# Designing a minibinder against a Streptomyces ANTAR domain protein

The binder covers a patch of helices and a short loop on its target, an ANTAR domain-containing protein from Streptomyces. Arginines and a lysine give this surface positive charge, among polar groups and a few hydrophobic side chains.

Target sequence: MAFFAISRSRPLTLLSAADLATENERLERECEQLRRAVASHAVVDQALGAVVALGQIAPEEAWRALRDVSQRTNTKLRTVAEHVLAFAQGAELPEAERLELRRAIARYRR

Starting binder, 92 residues: SKREDLIDAIDLVWDVVSLAEVDDEEASDKIRKALPNLKRAVDKRKSNKEVKKRFKDFMKQKKKHEKVFDEEMGDHSGLVVELIKAYEEFVA

The predicted pose of the binder on its target:
Amino acid sequence: MAFFAISRSRPLTLLSAADLATENERLERECEQLRRAVASHAVVDQALGAVVALGQIAPEEAWRALRDVSQRTNTKLRTVAEHVLAFAQGAELPEAERLELRRAIARYRR
Amino acid sequence: SKREDLIDAIDLVWDVVSLAEVDDEEASDKIRKALPNLKRAVDKRKSNKEVKKRFKDFMKQKKKHEKVFDEEMGDHSGLVVELIKAYEEFVA
């Protein structure tokens, strides 16, 4: 038995039952990836707001500051964002991240 | 400029891999580290020989850990095509 499946990234095709099961698995993986991306984006957006406040810099500069910290410490952006959020709530930043965040804010504030 | 284009392309790939979640963190770290190394060579105006070395290092890690890299990139593989294109324009 053949089915039609609709995807934003694929044209309509005639699908067998096995093809439909494969496509369903692909769509489920895509949905999970999107859910994780949304959650990661929310954490990064919250950290952006914290950096905007801490540095008195625009959001685009705050993004560059977070990326600079991430790249210079070889730490994923999500992890840096989590650390910055914890810092905004009174925790300490890892020393390397604190130093690089300070340097990045100074670089972009001008 | 070709320098700015290459740096932007590196940063876009970094953003994607740096936000992705994968089980093999060791492989992810090796792939990810190659990007700032390449960016630094480009940004600090190192020789084309050094830039080519860092690009080859990135391509080597990408190939060695292809499954992890493909998982991290997801549907954003076009950014890798653009990075390669920007690199070729920069060293031409």

All structures and effects here come from computational prediction, not from measurement. Each mutant is compared with the baseline, the best binder so far, and its edits are kept only if it becomes the new baseline.

## The binder's second helix and the target's loop

What happens with isoleucine in place of Val17 and asparagine in place of Pro36?

Prediction: The pair is predicted to improve binding and becomes the baseline. Pro36, in the second helix, only rests against the target's Gln71, whereas asparagine also hydrogen-bonds to that residue's backbone. Position 17, in the first helix, just grazes the target's Lys76 either way. The new bond, perhaps with a more regular proline-free helix, is a plausible explanation, though neither edit is tested alone.

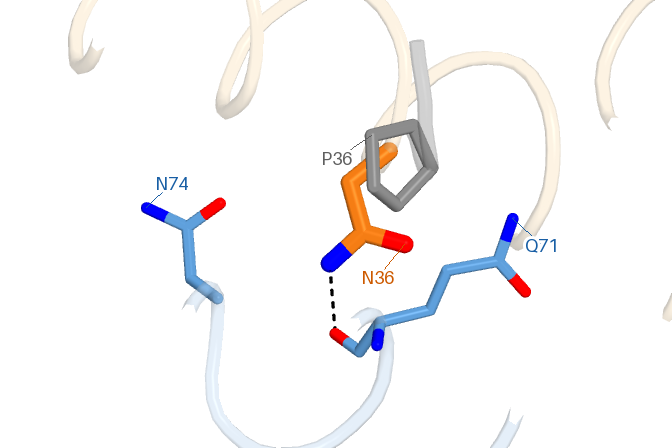
Asparagine (orange) in place of Pro36 (gray), with the target's Gln71 and Asn74 (blue). The close-ups each come from a single predicted structure, whose polar contacts are dashed; only those that persist from model to model count as bonds in the text.

How does the binder fare with threonine in place of Lys33 and tryptophan in place of Lys39?

Prediction: Predicted binding is improved, and both edits join the baseline. Threonine hydrogen-bonds to the target's Asn74, which lysine merely touched. Tryptophan preserves the hydrogen bond and packing with the target's Gln71 and also reaches its Arg72. Shedding positive charge near a positive surface may help too.

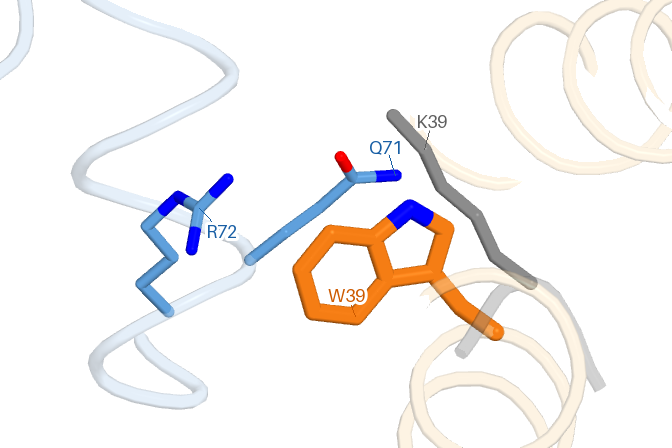
Tryptophan in place of Lys39, with the target's Gln71 and Arg72.

## Around the target's Arg67 and Gln71

What follows from asparagine in place of Asp11 and leucine in place of Ile17?

Prediction: These edits are predicted to impair binding. Asp11, in the first helix, forms a salt bridge with the target's Arg67 and a hydrogen bond with its Gln71. Neutral asparagine keeps the hydrogen bond but loses the bridge, the likelier cost, since position 17 still hardly meets the target.

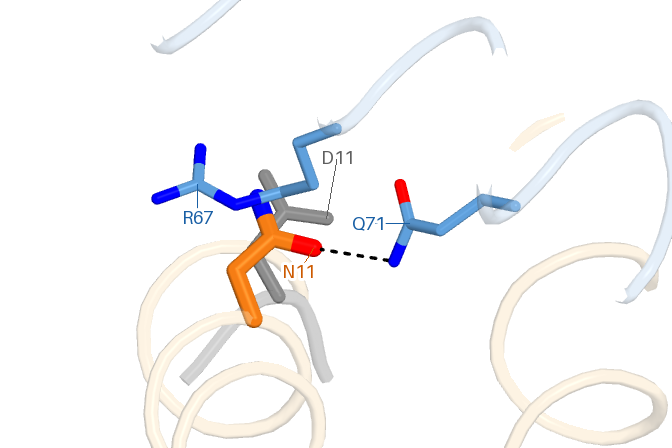
Asparagine in place of Asp11, with the target's Arg67 and Gln71.

What about asparagine in place of Asp11 with alanine in place of Asn36?

Prediction: Predicted binding is greatly reduced. The salt bridge to the target's Arg67 disappears again, while alanine cannot bond to the backbone of its Gln71 and scarcely reaches its Asn74. The steeper drop than in the previous mutant suggests that Asn36 contributes.

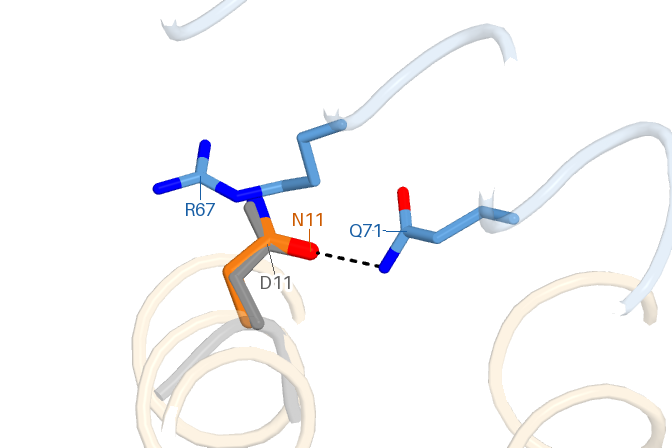
Asparagine in place of Asp11, beside the target's Arg67 and Gln71.

What is the effect of glutamate in place of Asp15 and leucine in place of Asn36?

Prediction: This mutant is predicted to impair binding severely. Asp15, in the first helix, lies against the target's Trp63 and Leu77 and pairs with its Arg67. Glutamate retains the salt bridge but leaves Leu77. Leucine offers packing without the hydrogen bond to the target's Gln71 backbone, and the binder's Trp39 loses its bond to Gln71 too.

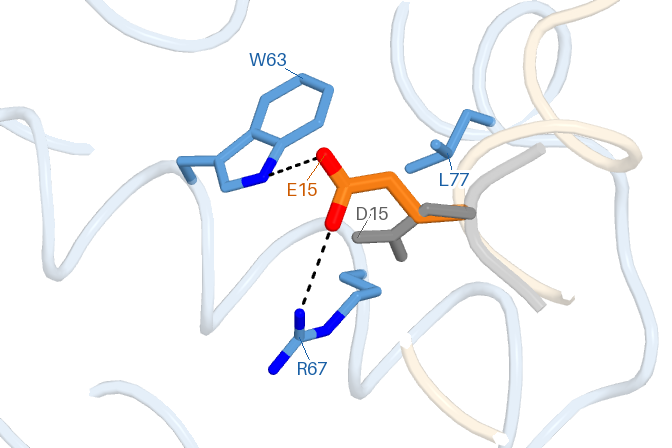
Glutamate in place of Asp15, with the target's Trp63, Arg67 and Leu77.

How does glutamate in place of both Asp11 and Asp15 compare?

Prediction: There is a large reduction in predicted binding. Both glutamates still pair with the target's Arg67, but position 11 no longer bonds to its Gln71, and the binder's Ser18 loses a backbone hydrogen bond to its Arg78. Charge alone seems insufficient, and the longer side chains may shift the helix.

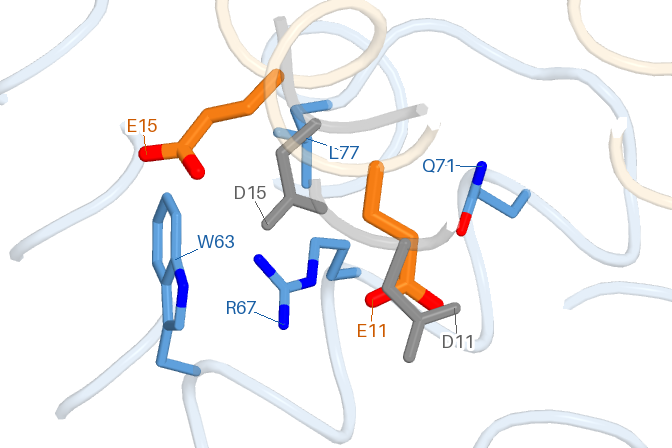
Glutamates in place of Asp11 and Asp15, with the target's Trp63, Arg67, Gln71 and Leu77.

## The binder's first helix and following loop

What comes of valine in place of Trp14 and tryptophan in place of Leu19?

Prediction: Predicted binding is sharply reduced, and no reliable bound arrangement emerges. In the baseline, Trp14 hydrogen-bonds to the target's Ser70 and lies across its Ser70, Gln71 and Leu77, while Leu19 also meets Leu77. Valine may leave a gap, or the new tryptophan may crowd the interface.

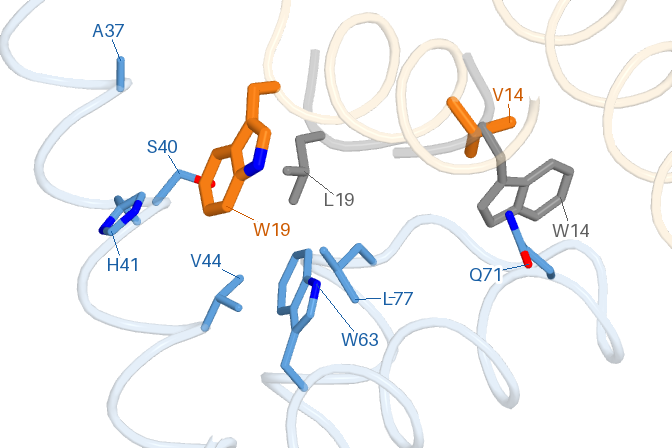
Valine in place of Trp14 and tryptophan in place of Leu19, with target residues including Val44, Trp63, Gln71 and Leu77.

What does glycine in place of Ser18 do?

Prediction: This single edit is predicted to improve binding and enters the baseline. Serine packs against the target's Lys76 and Leu77. Glycine gives that up but keeps the backbone-to-backbone hydrogen bond with the target's Arg78. The contacts do not explain the gain, though glycine might let the end of the helix settle more comfortably.

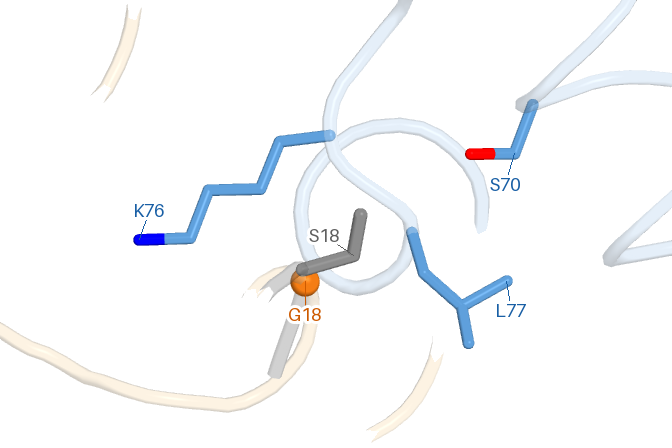
Glycine in place of Ser18, with the target's Ser70, Lys76 and Leu77.

How does the design respond to valine in place of Asp11 and threonine in place of Glu21?

Prediction: The combination is predicted to impair binding greatly. Valine touches the target's Arg67 but offers neither a salt bridge to it nor a hydrogen bond to its Gln71. In the binder's loop, threonine gives up Glu21's salt bridge with the target's Arg78 and leans on its Arg36 instead. A new bridge from the binder's Asp23 to that arginine apparently cannot compensate.

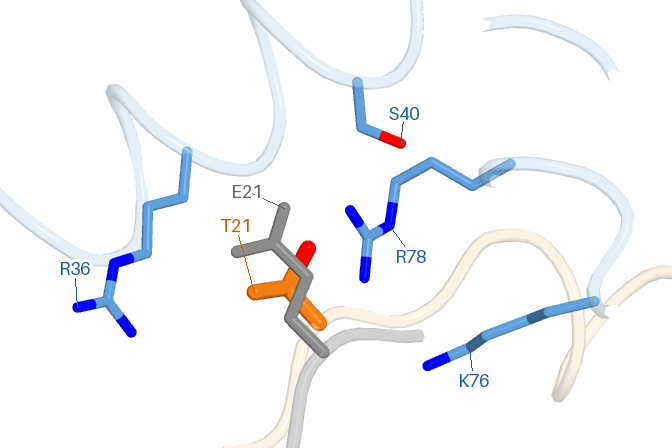
Threonine in place of Glu21, with the target's Arg36, Ser40, Lys76 and Arg78.

And with aspartate in place of Glu21 and lysine in place of Trp39?

Prediction: Predicted binding is reduced. Aspartate keeps the salt bridge to the target's Arg78 and adds contact with its Arg36, while lysine bonds to its Gln71 as tryptophan does. The binder's Arg32 and Asn36 lose some hold on the target's Asn74. That loss or the restored positive charge may matter, but the edited residues' contacts give no clear reason.

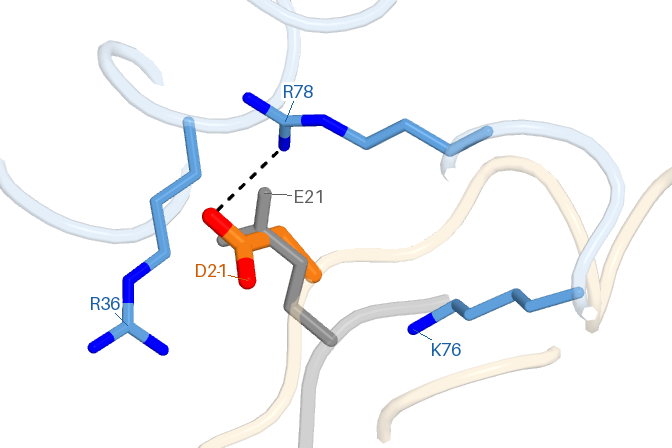
Aspartate in place of Glu21, with the target's Arg36, Lys76 and Arg78.

## Between the target's Trp63 and Leu77

What results from phenylalanine in place of Asp15 and serine in place of Asn36?

Prediction: Predicted binding is much reduced. Phenylalanine packs against the target's His41 and Leu77, abandoning aspartate's hydrogen bond to its Trp63 and salt bridge with its Arg67. Serine leaves the target's Asn74 but still bonds to the backbone of its Gln71, so suspicion falls mainly on position 15.

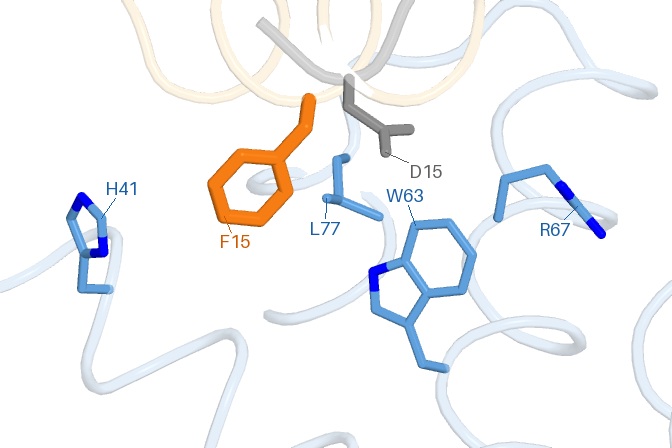
Phenylalanine in place of Asp15, with the target's His41, Trp63, Arg67 and Leu77.

Where do glutamate in place of Asp11 and asparagine in place of Asp15 lead?

Prediction: Together they are predicted to impair binding heavily. Glutamate again pairs with the target's Arg67 but misses its Gln71. Asparagine, though close to aspartate in size, only brushes the target's Trp63, Arg67 and Leu77, suggesting that charge helps hold position 15 there.

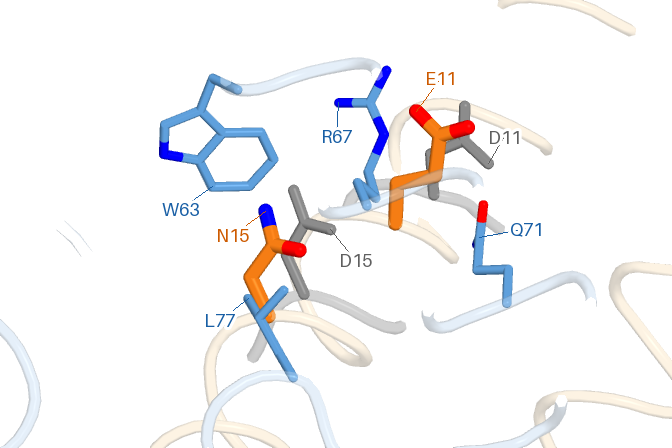
Glutamate in place of Asp11 and asparagine in place of Asp15, with the target's Trp63, Arg67, Gln71 and Leu77.

## Both helices along the target's Arg67 to Arg78 stretch

How does arginine in place of Asn36 fare?

Prediction: Predicted binding is essentially unchanged, so Asn36 stays. Arginine keeps the hydrogen bond to the target's Gln71 backbone and the packing on its Asn74, and also bonds to the backbone of its Arg72. Very different side chains can apparently serve here as donors to backbone oxygens.

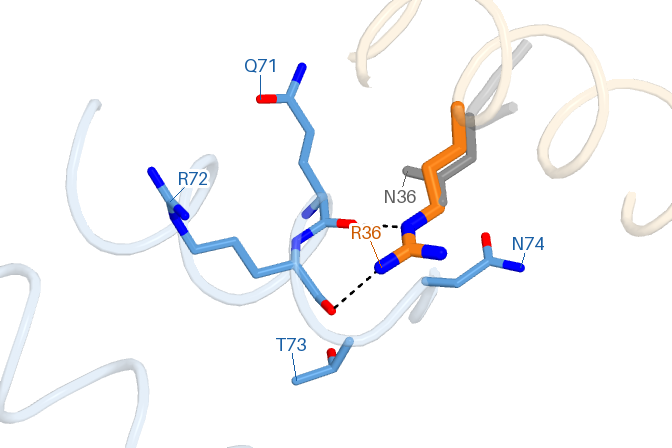
Arginine in place of Asn36, with the target's Gln71, Arg72, Thr73 and Asn74.

What happens given tryptophan in place of Asp11 and aspartate in place of Gly18?

Prediction: Predicted binding is drastically reduced, with the binder's placement left uncertain. Tryptophan cannot reproduce Asp11's salt bridge with the target's Arg67. Aspartate puts a charge where the binder's backbone meets that of the target's Arg78. Either could be responsible.

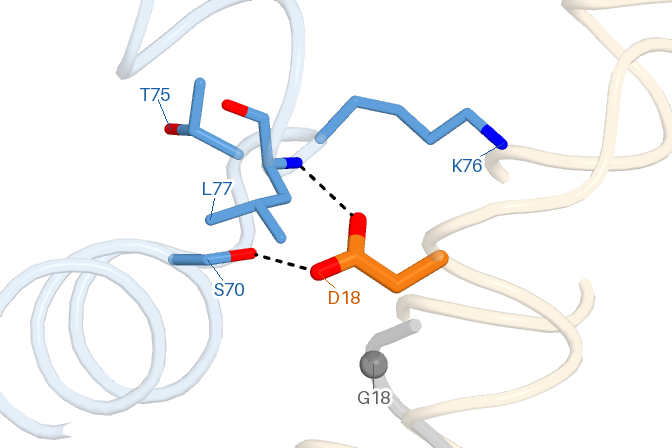
Aspartate in place of Gly18, with the target's Ser70, Thr75, Lys76 and Leu77.

What about tryptophan in place of Asp15 and serine in place of Asn36?

Prediction: The mutant is predicted to impair binding severely and yields no dependable complex. Serine can reach the target's Gln71 backbone, as seen earlier, so the likelier cause is a bulky neutral ring where Asp15 engages the target's Trp63 and Arg67.

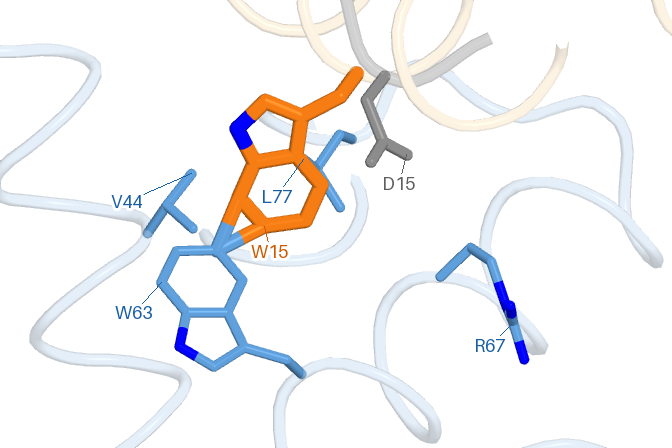
Tryptophan in place of Asp15, with the target's Val44, Trp63, Arg67 and Leu77.

What effect do asparagine in place of Arg32 and alanine in place of Asn36 have?

Prediction: Predicted binding is strongly reduced. Arg32, in the second helix, hydrogen-bonds to the side chain and backbone of the target's Asn74, whereas asparagine retains only the packing on its Lys76. Alanine drops the bond to the target's Gln71 backbone. Losing these polar links together probably loosens the helix.

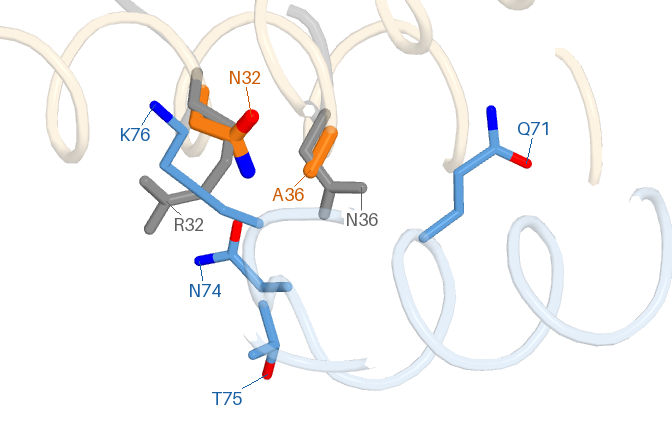
Asparagine in place of Arg32 and alanine in place of Asn36, with the target's Gln71, Asn74, Thr75 and Lys76.

How do tyrosine in place of Asp15 and lysine in place of Arg32 perform?

Prediction: They are predicted to impair binding by a wide margin. Lysine reproduces arginine's contacts with the target's Asn74 and Lys76. Tyrosine keeps only the packing on the target's Leu77, losing Trp63 and Arg67, which again points to position 15.

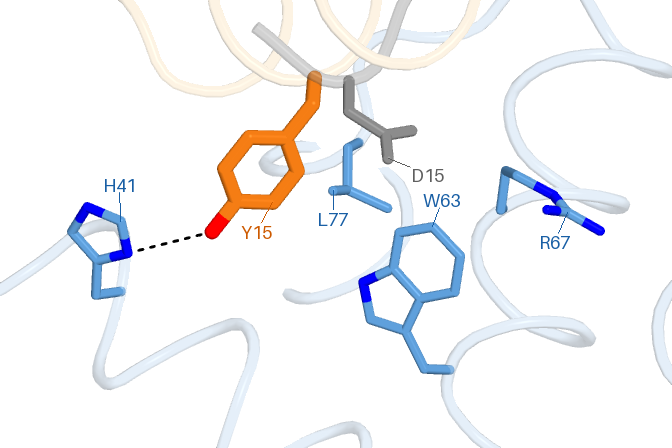
Tyrosine in place of Asp15, with the target's His41, Trp63, Arg67 and Leu77.

What follows from threonine in place of Gly18 and methionine in place of Arg32?

Prediction: Predicted binding is about the same, and the baseline stands. Threonine keeps the backbone bond to the target's Arg78, packs against its Lys76 and Leu77, and bonds to the Leu77 backbone. Methionine trades hydrogen bonding with the target's Asn74 for packing. The edits may offset each other, or both may be tolerated.

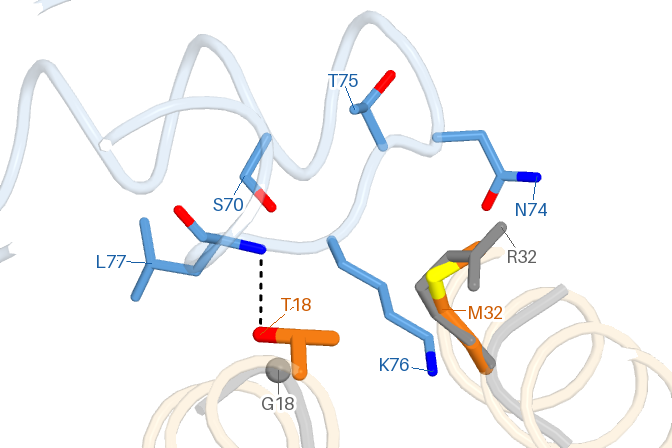
Threonine in place of Gly18 and methionine in place of Arg32, with the target's Ser70, Asn74, Thr75, Lys76 and Leu77.

## The whole interface

The best design is the glycine 18 mutant, which carries Ile17, Gly18, Thr33, Asn36 and Trp39. Its predicted binding is greatly improved over the start, and its interface is modelled with confidence.

Final binder: SKREDLIDAIDLVWDVIGLAEVDDEEASDKIRTALNNLWRAVDKRKSNKEVKKRFKDFMKQKKKHEKVFDEEMGDHSGLVVELIKAYEEFVA

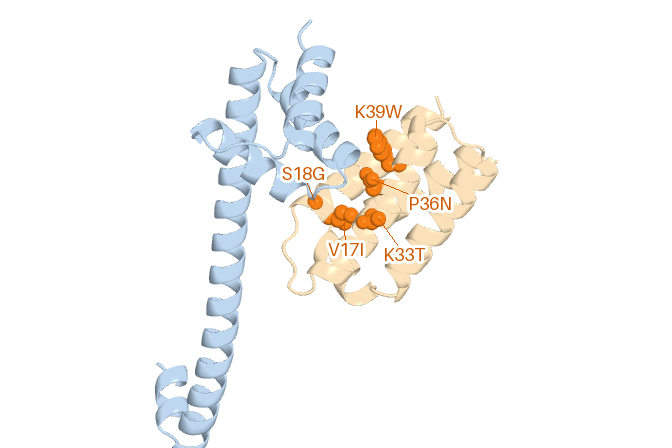
The final complex, with the target pale blue, the binder pale orange and side chains that differ from the start as orange spheres.

The predictions favor short acidic side chains at binder positions 11 and 15. Both aspartates pair with the target's Arg67, while Asp11 bonds to its Gln71 and Asp15 to its Trp63. Every mutant that alters either has reduced predicted binding, although each carries a second edit. Nearby, the favored design keeps Trp14 over the target's Ser70 and Gln71, Leu19 against its Val44 and Leu77, and acidic Glu21 by its Arg78. Glycine is preferred to serine at position 18, where the backbones meet, though threonine is tolerated alongside Met32.

On the second helix, the predictions favor hydrogen-bond donors facing the target's Gln71 and Asn74: asparagine or arginine at 36, with Thr33 and Trp39, which arrive together. Arg32 also bonds here but appears replaceable. They weigh against longer or neutral residues at 11 and 15, especially aromatic rings at 15, against nonpolar residues at 36, and against shrinking Trp14 while enlarging Leu19.